Q: The target is a bacterial Up-regulated in Daf-2 domain-containing protein: MASSGYNSGATIYVTNNTGGNANIHLSHQYSDDTPQQGSWSRVPNGGNAGPLSVGYNTGFLRTGQDYWWIGIEVLDGPNGGSCYSSKGSADNPGKQCTLTSDDNGKTLHFSVDTETFVMTEMSGSCSTGMSAVSCALANSKDAEEIS

The starting design is an 87-residue minibinder: SEEEKQLEKAIKALESLEEHYAENGPPISLFVMAMWLEVFGVDLDSEAGKIAVKALIDVSKDPENALEILRKGIARLKRRLAEARAQ

This is the structural model for those sequences.
Amino acid sequence: MASSGYNSGATIYVTNNTGGNANIHLSHQYSDDTPQQGSWSRVPNGGNAGPLSVGYNTGFLRTGQDYWWIGIEVLDGPNGGSCYSSKGSADNPGKQCTLTSDDNGKTLHFSVDTETFVMTEMSGSCSTGMSAVSCALANSKDAEEIS
Amino acid sequence: SEEEKQLEKAIKALESLEEHYAENGPPISLFVMAMWLEVFGVDLDSEAGKIAVKALIDVSKDPENALEILRKGIARLKRRLAEARAQ
Repeated sequence: MASSGYNSGATIYVTNNTGGNANIHLSHQYSDDTPQQGSWSRVPNGGNAGPLSVGYNTGFLRTGQDYWWIGIEVLDGPNGGSCYSSKGSADNPGKQCTLTSDDNGKTLHFSVDTETFVMTEMSGSCSTGMSAVSCALANSKDAEEIS
Repeated sequence: SEEEKQLEKAIKALESLEEHYAENGPPISLFVMAMWLEVFGVDLDSEAGKIAVKALIDVSKDPENALEILRKGIARLKRRLAEARAQ
């Protein structure tokens, strides 16, 4: 009987550098497994979202890559009322940024502003751009019932 | 079928969100809840996506009953999946 447990793990925090209090969602996906995700409300500018515990495999058990998404709803300050989502990879909506054995057991601090999501402190250090998106749901039908 | 795949993804996404709410209370933001669907690969313009989005809108309007609303949305999606499989 097979176990699907991971052989490695890390703890993630993300610093909010958007200029205001923000609601933040972060997800990590190893290979095509179920995403591991968290959300945090009213994270102050300069403060940290987290922790998010993530699992992944290294060595001979590794069967895929690691993919990351972040979403931000900025509540106040210069960018208040705006929402942003990280840009993905060509073949995955998340940004590929692979954890290694050097990351195992570590607490990693990423950062985000309205332009860039930077996955610092990972051994492979990566970044991706942020896209402005509607704070309403992406479905264009969501506006018809209010007026 | 593609409809069945979308229904399965939407169910998984709402079940994941229900677990989160049960442990941590609701993330009040509709934007954050929509990210939950998109991370699971739900096409928000699909029939499954529209059912899921309606549940999220209802949660945002009535967060005190979030768990019950999510459970009802999951049940609706499961009925649609069963109907799709019977065809």

How does it sit?

A: All structures and outcomes here are computed, and none has been measured. Binder helix 2 lies across the target's strands, with F31 against target G71, I72, E73, C83 and V133, and V32, M35 and W36 around target H25. V39 and F40 meet target P35, while L30, A34 and helix 3's V53 surround target L137. H20 and S29 hydrogen-bond to target S39 and E73, respectively.

Q: What does L30W/M35H do?

A: It is predicted to destabilize the complex. In the parent, L30 rests on target L137, and M35 on target H25 and G71. The candidate cannot be placed reliably, so its contacts are unknown and neither change can be singled out.

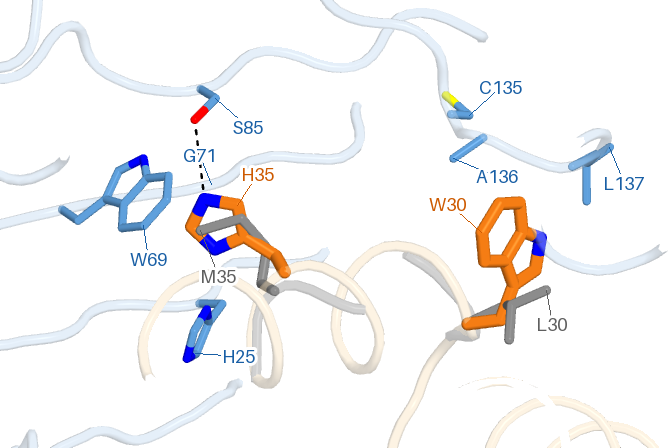
L30W/M35H near target H25, G71 and L137, with old side chains gray, new ones orange and target residues blue. Throughout, dashed lines are the polar contacts of just the one model drawn; the description keeps to bonds found in a majority of the models.

Q: And V32E/K50Y?

A: The predicted effect is strongly negative. V32 lies against target H25, whereas K50 in helix 3 only grazes target K141. No dependable pose emerges, though burying a charge in place of valine is a plausible cost.

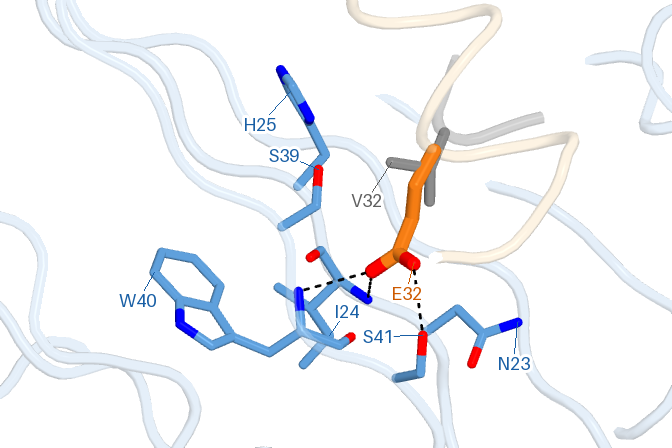
V32E near target N23 and H25.

Q: How does H20T/V53W fare?

A: Its predicted effect is negative. The shorter threonine in helix 1 loses the bond to target S39, and the bulky tryptophan trades target L137 for A138 and D142. The binder shifts, also pulling L30 off target L137.

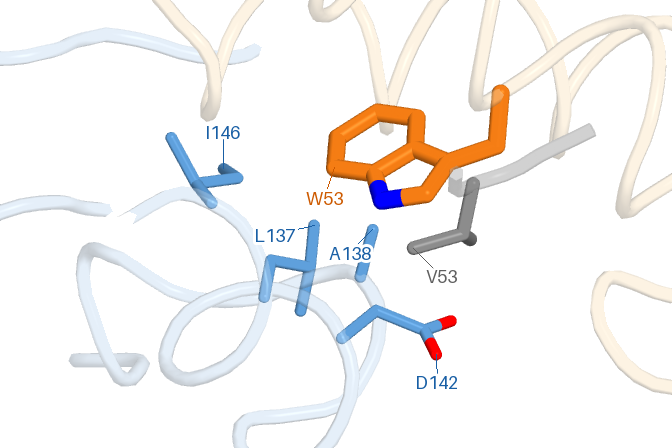
V53W with target L137, A138 and D142.

Q: What about S16Q/D45K?

A: This pair is predicted to stabilize the complex and becomes the parent. S16 in helix 1 hardly reaches target Q37, but the longer glutamine hydrogen-bonds to it and to the target P35 backbone. The pose shifts: V32 moves from target H25 to N23, and W36 gains bonds to target H25 and S39. Loop position 45 has no lasting contact either way, so Q16 is the likelier contributor, though it is not tested alone.

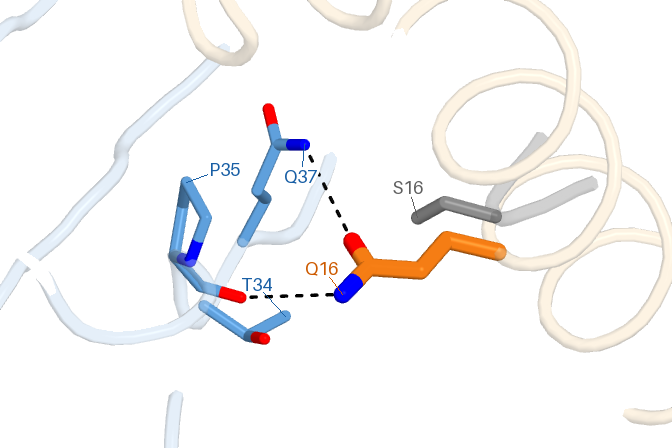
S16Q beside target P35 and Q37.

Q: What happens with W36N?

A: It is predicted to destabilize the complex greatly. Tryptophan covers target H25, Q37 and G38 and bonds to target H25 and S39. Asparagine engages only target Q37, and its hydrogen bond there apparently cannot replace the broad ring.

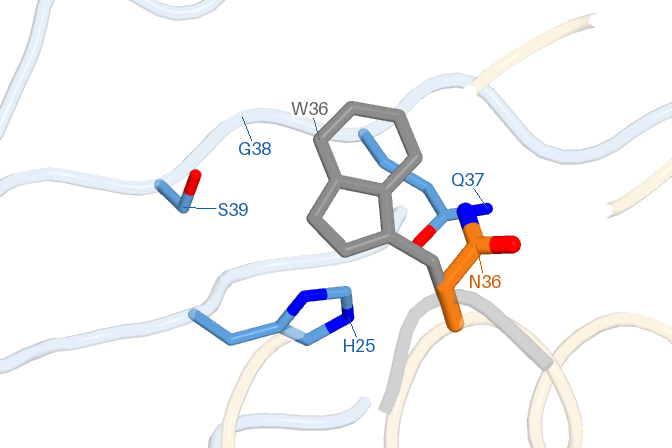
W36N with target H25, Q37, G38 and S39.

Q: And L30F/E47D?

A: The predicted effect is negative. Phenylalanine settles on target A136 instead of L137, while position 47 in helix 3 still just brushes target I146. E38 and K50 gain contact with target W69 and D142, but M35 leaves target G71. Added contacts need not mean a better fit.

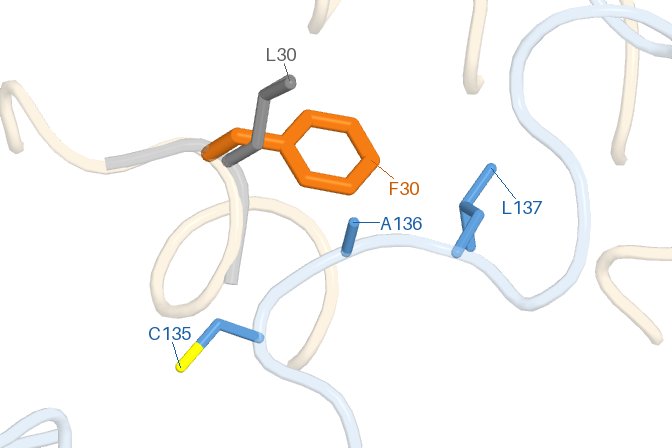
L30F beside target A136 and L137.

Q: What does P27D do?

A: The predicted effect is positive, and the change is carried forward. This loop proline scarcely meets target S41, whereas aspartate hydrogen-bonds to target S39 and S41, and H20 also bonds to target S39. A carboxylate likely suits these serines because it accepts hydrogen bonds that proline's ring cannot.

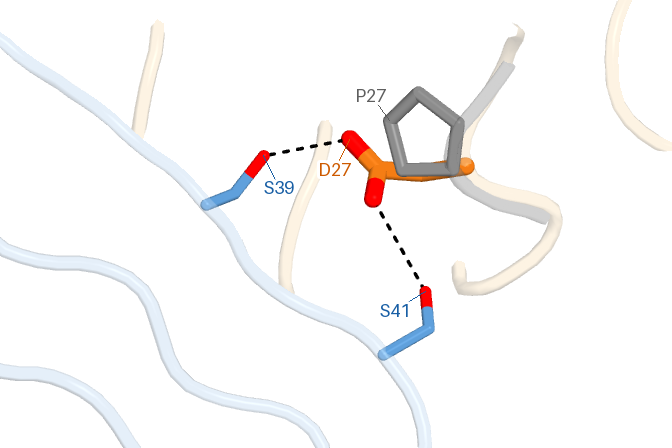
P27D beside target S39 and S41.

Q: How about M35G/L44M?

A: This candidate is predicted to destabilize the complex severely. Glycine gives up methionine's packing on target H25 and W69 and may loosen helix 2. Loop residue 44 merely swaps a faint contact with target L137 for one with N139. H20 and D27 both lose their bonds to target S39.

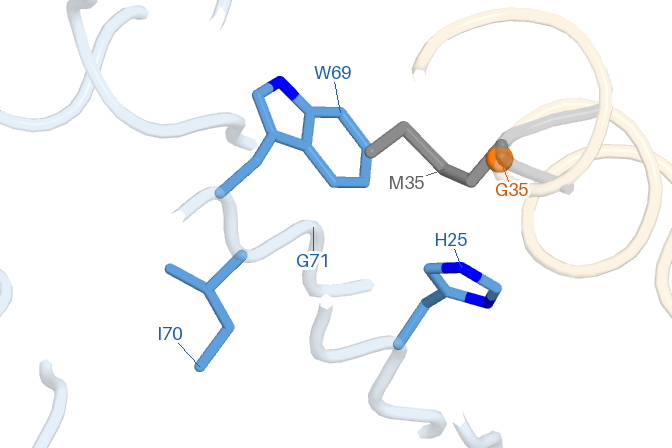
M35G near target H25 and W69.

Q: And K54Y?

A: The predicted effect is neutral, so the parent stays. In helix 3, lysine lies against target E144 and S147, and tyrosine keeps only the latter. This contact with the target's tail seems to matter little.

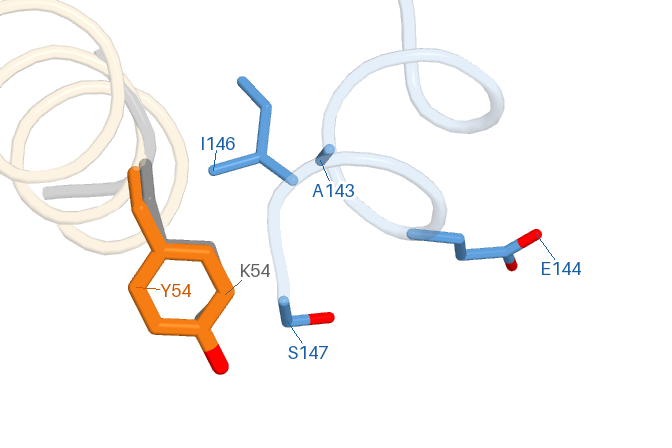
K54Y near target E144 and S147.

Q: What comes of L30Y/F40M?

A: Predicted stability is about the same. Methionine retains phenylalanine's contacts with target T34 and P35, suggesting that a ring is optional there. Tyrosine moves from target L137 to A136, while F31 and L44 take up target L137, perhaps compensating.

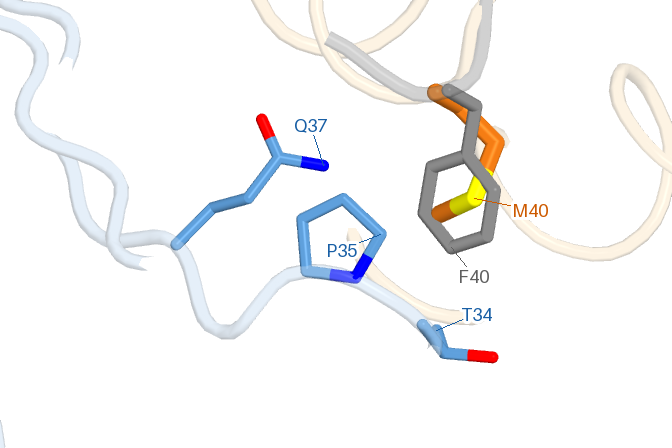
F40M against target T34 and P35.

Q: What about R76W?

A: It has a negative predicted effect. The helix 4 arginine skims target I146 and S147, and tryptophan holds no steady contact. H20 and D27 lose bonds to target S39, but the local contacts do not explain why.

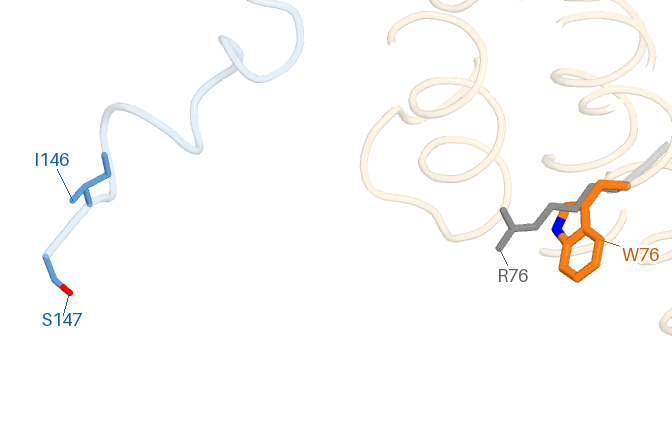
R76W with target I146 and S147.

Q: And D27K?

A: The predicted effect is strongly negative. Aspartate's bonds to target S39 and S41 give way to a bond from lysine's backbone to target S41, and H20 loses its bonds to target S39. Lysine's side chain cannot accept hydrogen bonds, and nearby target R42 may repel it.

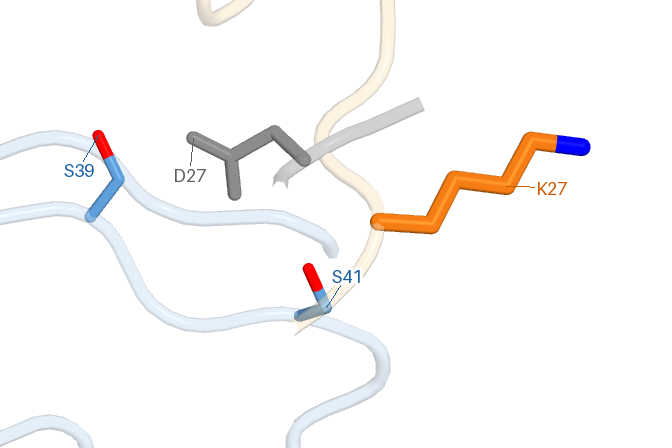
D27K beside target S39 and S41.

Q: How does E47W fare?

A: Predicted stability is essentially unchanged. Tryptophan packs against target I146, which glutamate only brushes, and I51, I57 and R76 gain contacts along the same tail. That end of the target may be too mobile to reward them.

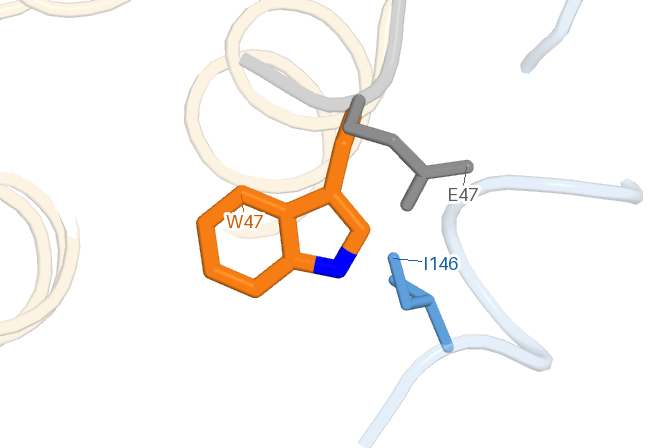
E47W beside target I146.

Q: What does Y21I/K45S do?

A: It is predicted to stabilize the complex and becomes the parent. Position 21 in helix 1 has no steady contact before or after, and serine largely gives up lysine's packing on target N139. D27 gains a salt bridge to target R42 and a backbone bond to target S41. D27 and H20 stop bonding to target S39, though H20 now packs there. The benefit may be indirect and cannot be assigned to either change.

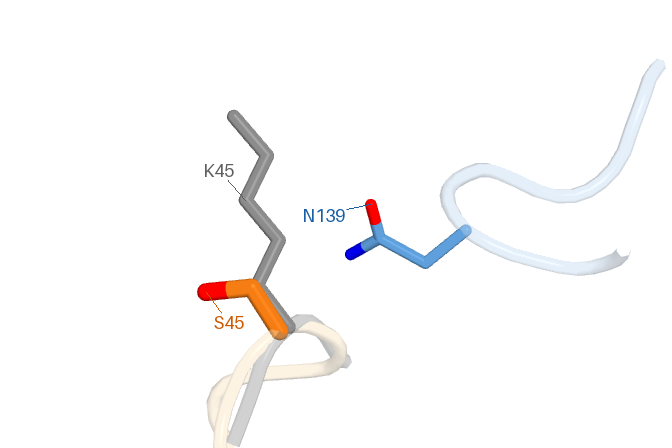
K45S near target N139.

Q: And W36N/I57A?

A: A large negative effect is predicted. Asparagine offers a bond to target Q37 in place of tryptophan's reach from target H25 to S39. Alanine in helix 3 loses only glancing contacts with target L137 and S140. Given its effect alone, W36N is probably the main cause.

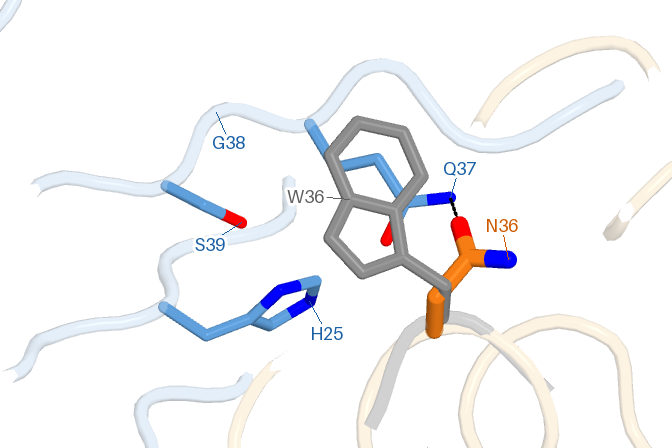
W36N near target H25, Q37 and S39.

Q: What about D27P/W36N?

A: It is predicted to destabilize the complex sharply. Proline forfeits the bond to target S41 and the salt bridge to target R42, and asparagine hardly reaches target H25 and Q37. Both losses agree with the single changes at these positions.

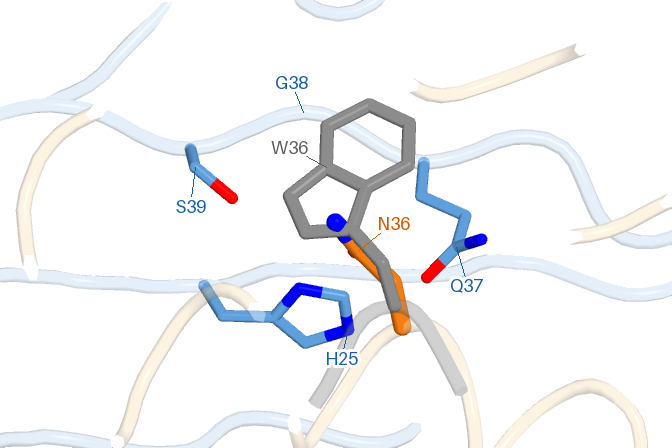
W36N alongside target H25, Q37 and S39.

Q: Which design ranks highest overall?

A: The one carrying S16Q/Y21I/P27D/D45S relative to the start, with a strongly positive predicted effect and a confidently modelled interface: SEEEKQLEKAIKALEQLEEHIAENGPDISLFVMAMWLEVFGVDLSSEAGKIAVKALIDVSKDPENALEILRKGIARLKRRLAEARAQ

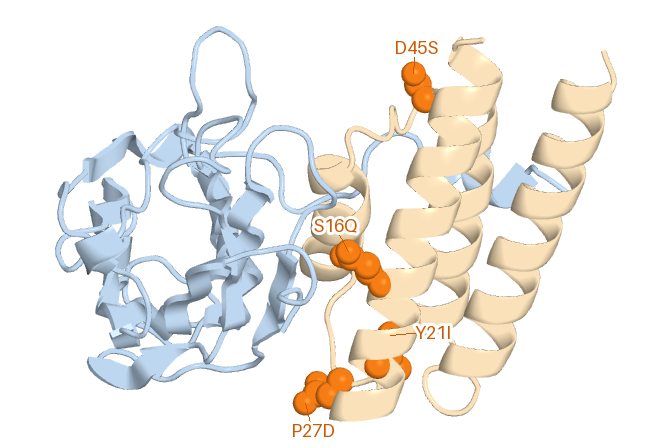
The final complex, with the target pale blue, the binder pale orange and side chains that differ from the start as orange spheres.

Q: What does this target want from a binder?

A: The predictions favor a hydrophobic helix 2 face, with F31, V32, M35 and V39 on the target's strands and, most clearly, a large W36 ring over target H25, Q37 and G38. L30, A34 and V53 enclose target L137, and position 40 appears to accept phenylalanine or methionine. Around this core they favor polar partners: Q16 for target P35 and Q37, S29 for target E73, and an acidic D27 for target S41 and R42.

They disfavor asparagine at binder position 36 and lysine or proline at 27. Paired changes also caution against glutamate at 32, glycine or histidine at 35 and tryptophan at 53. Aromatics at 30 or facing the target's tail bring no predicted gain.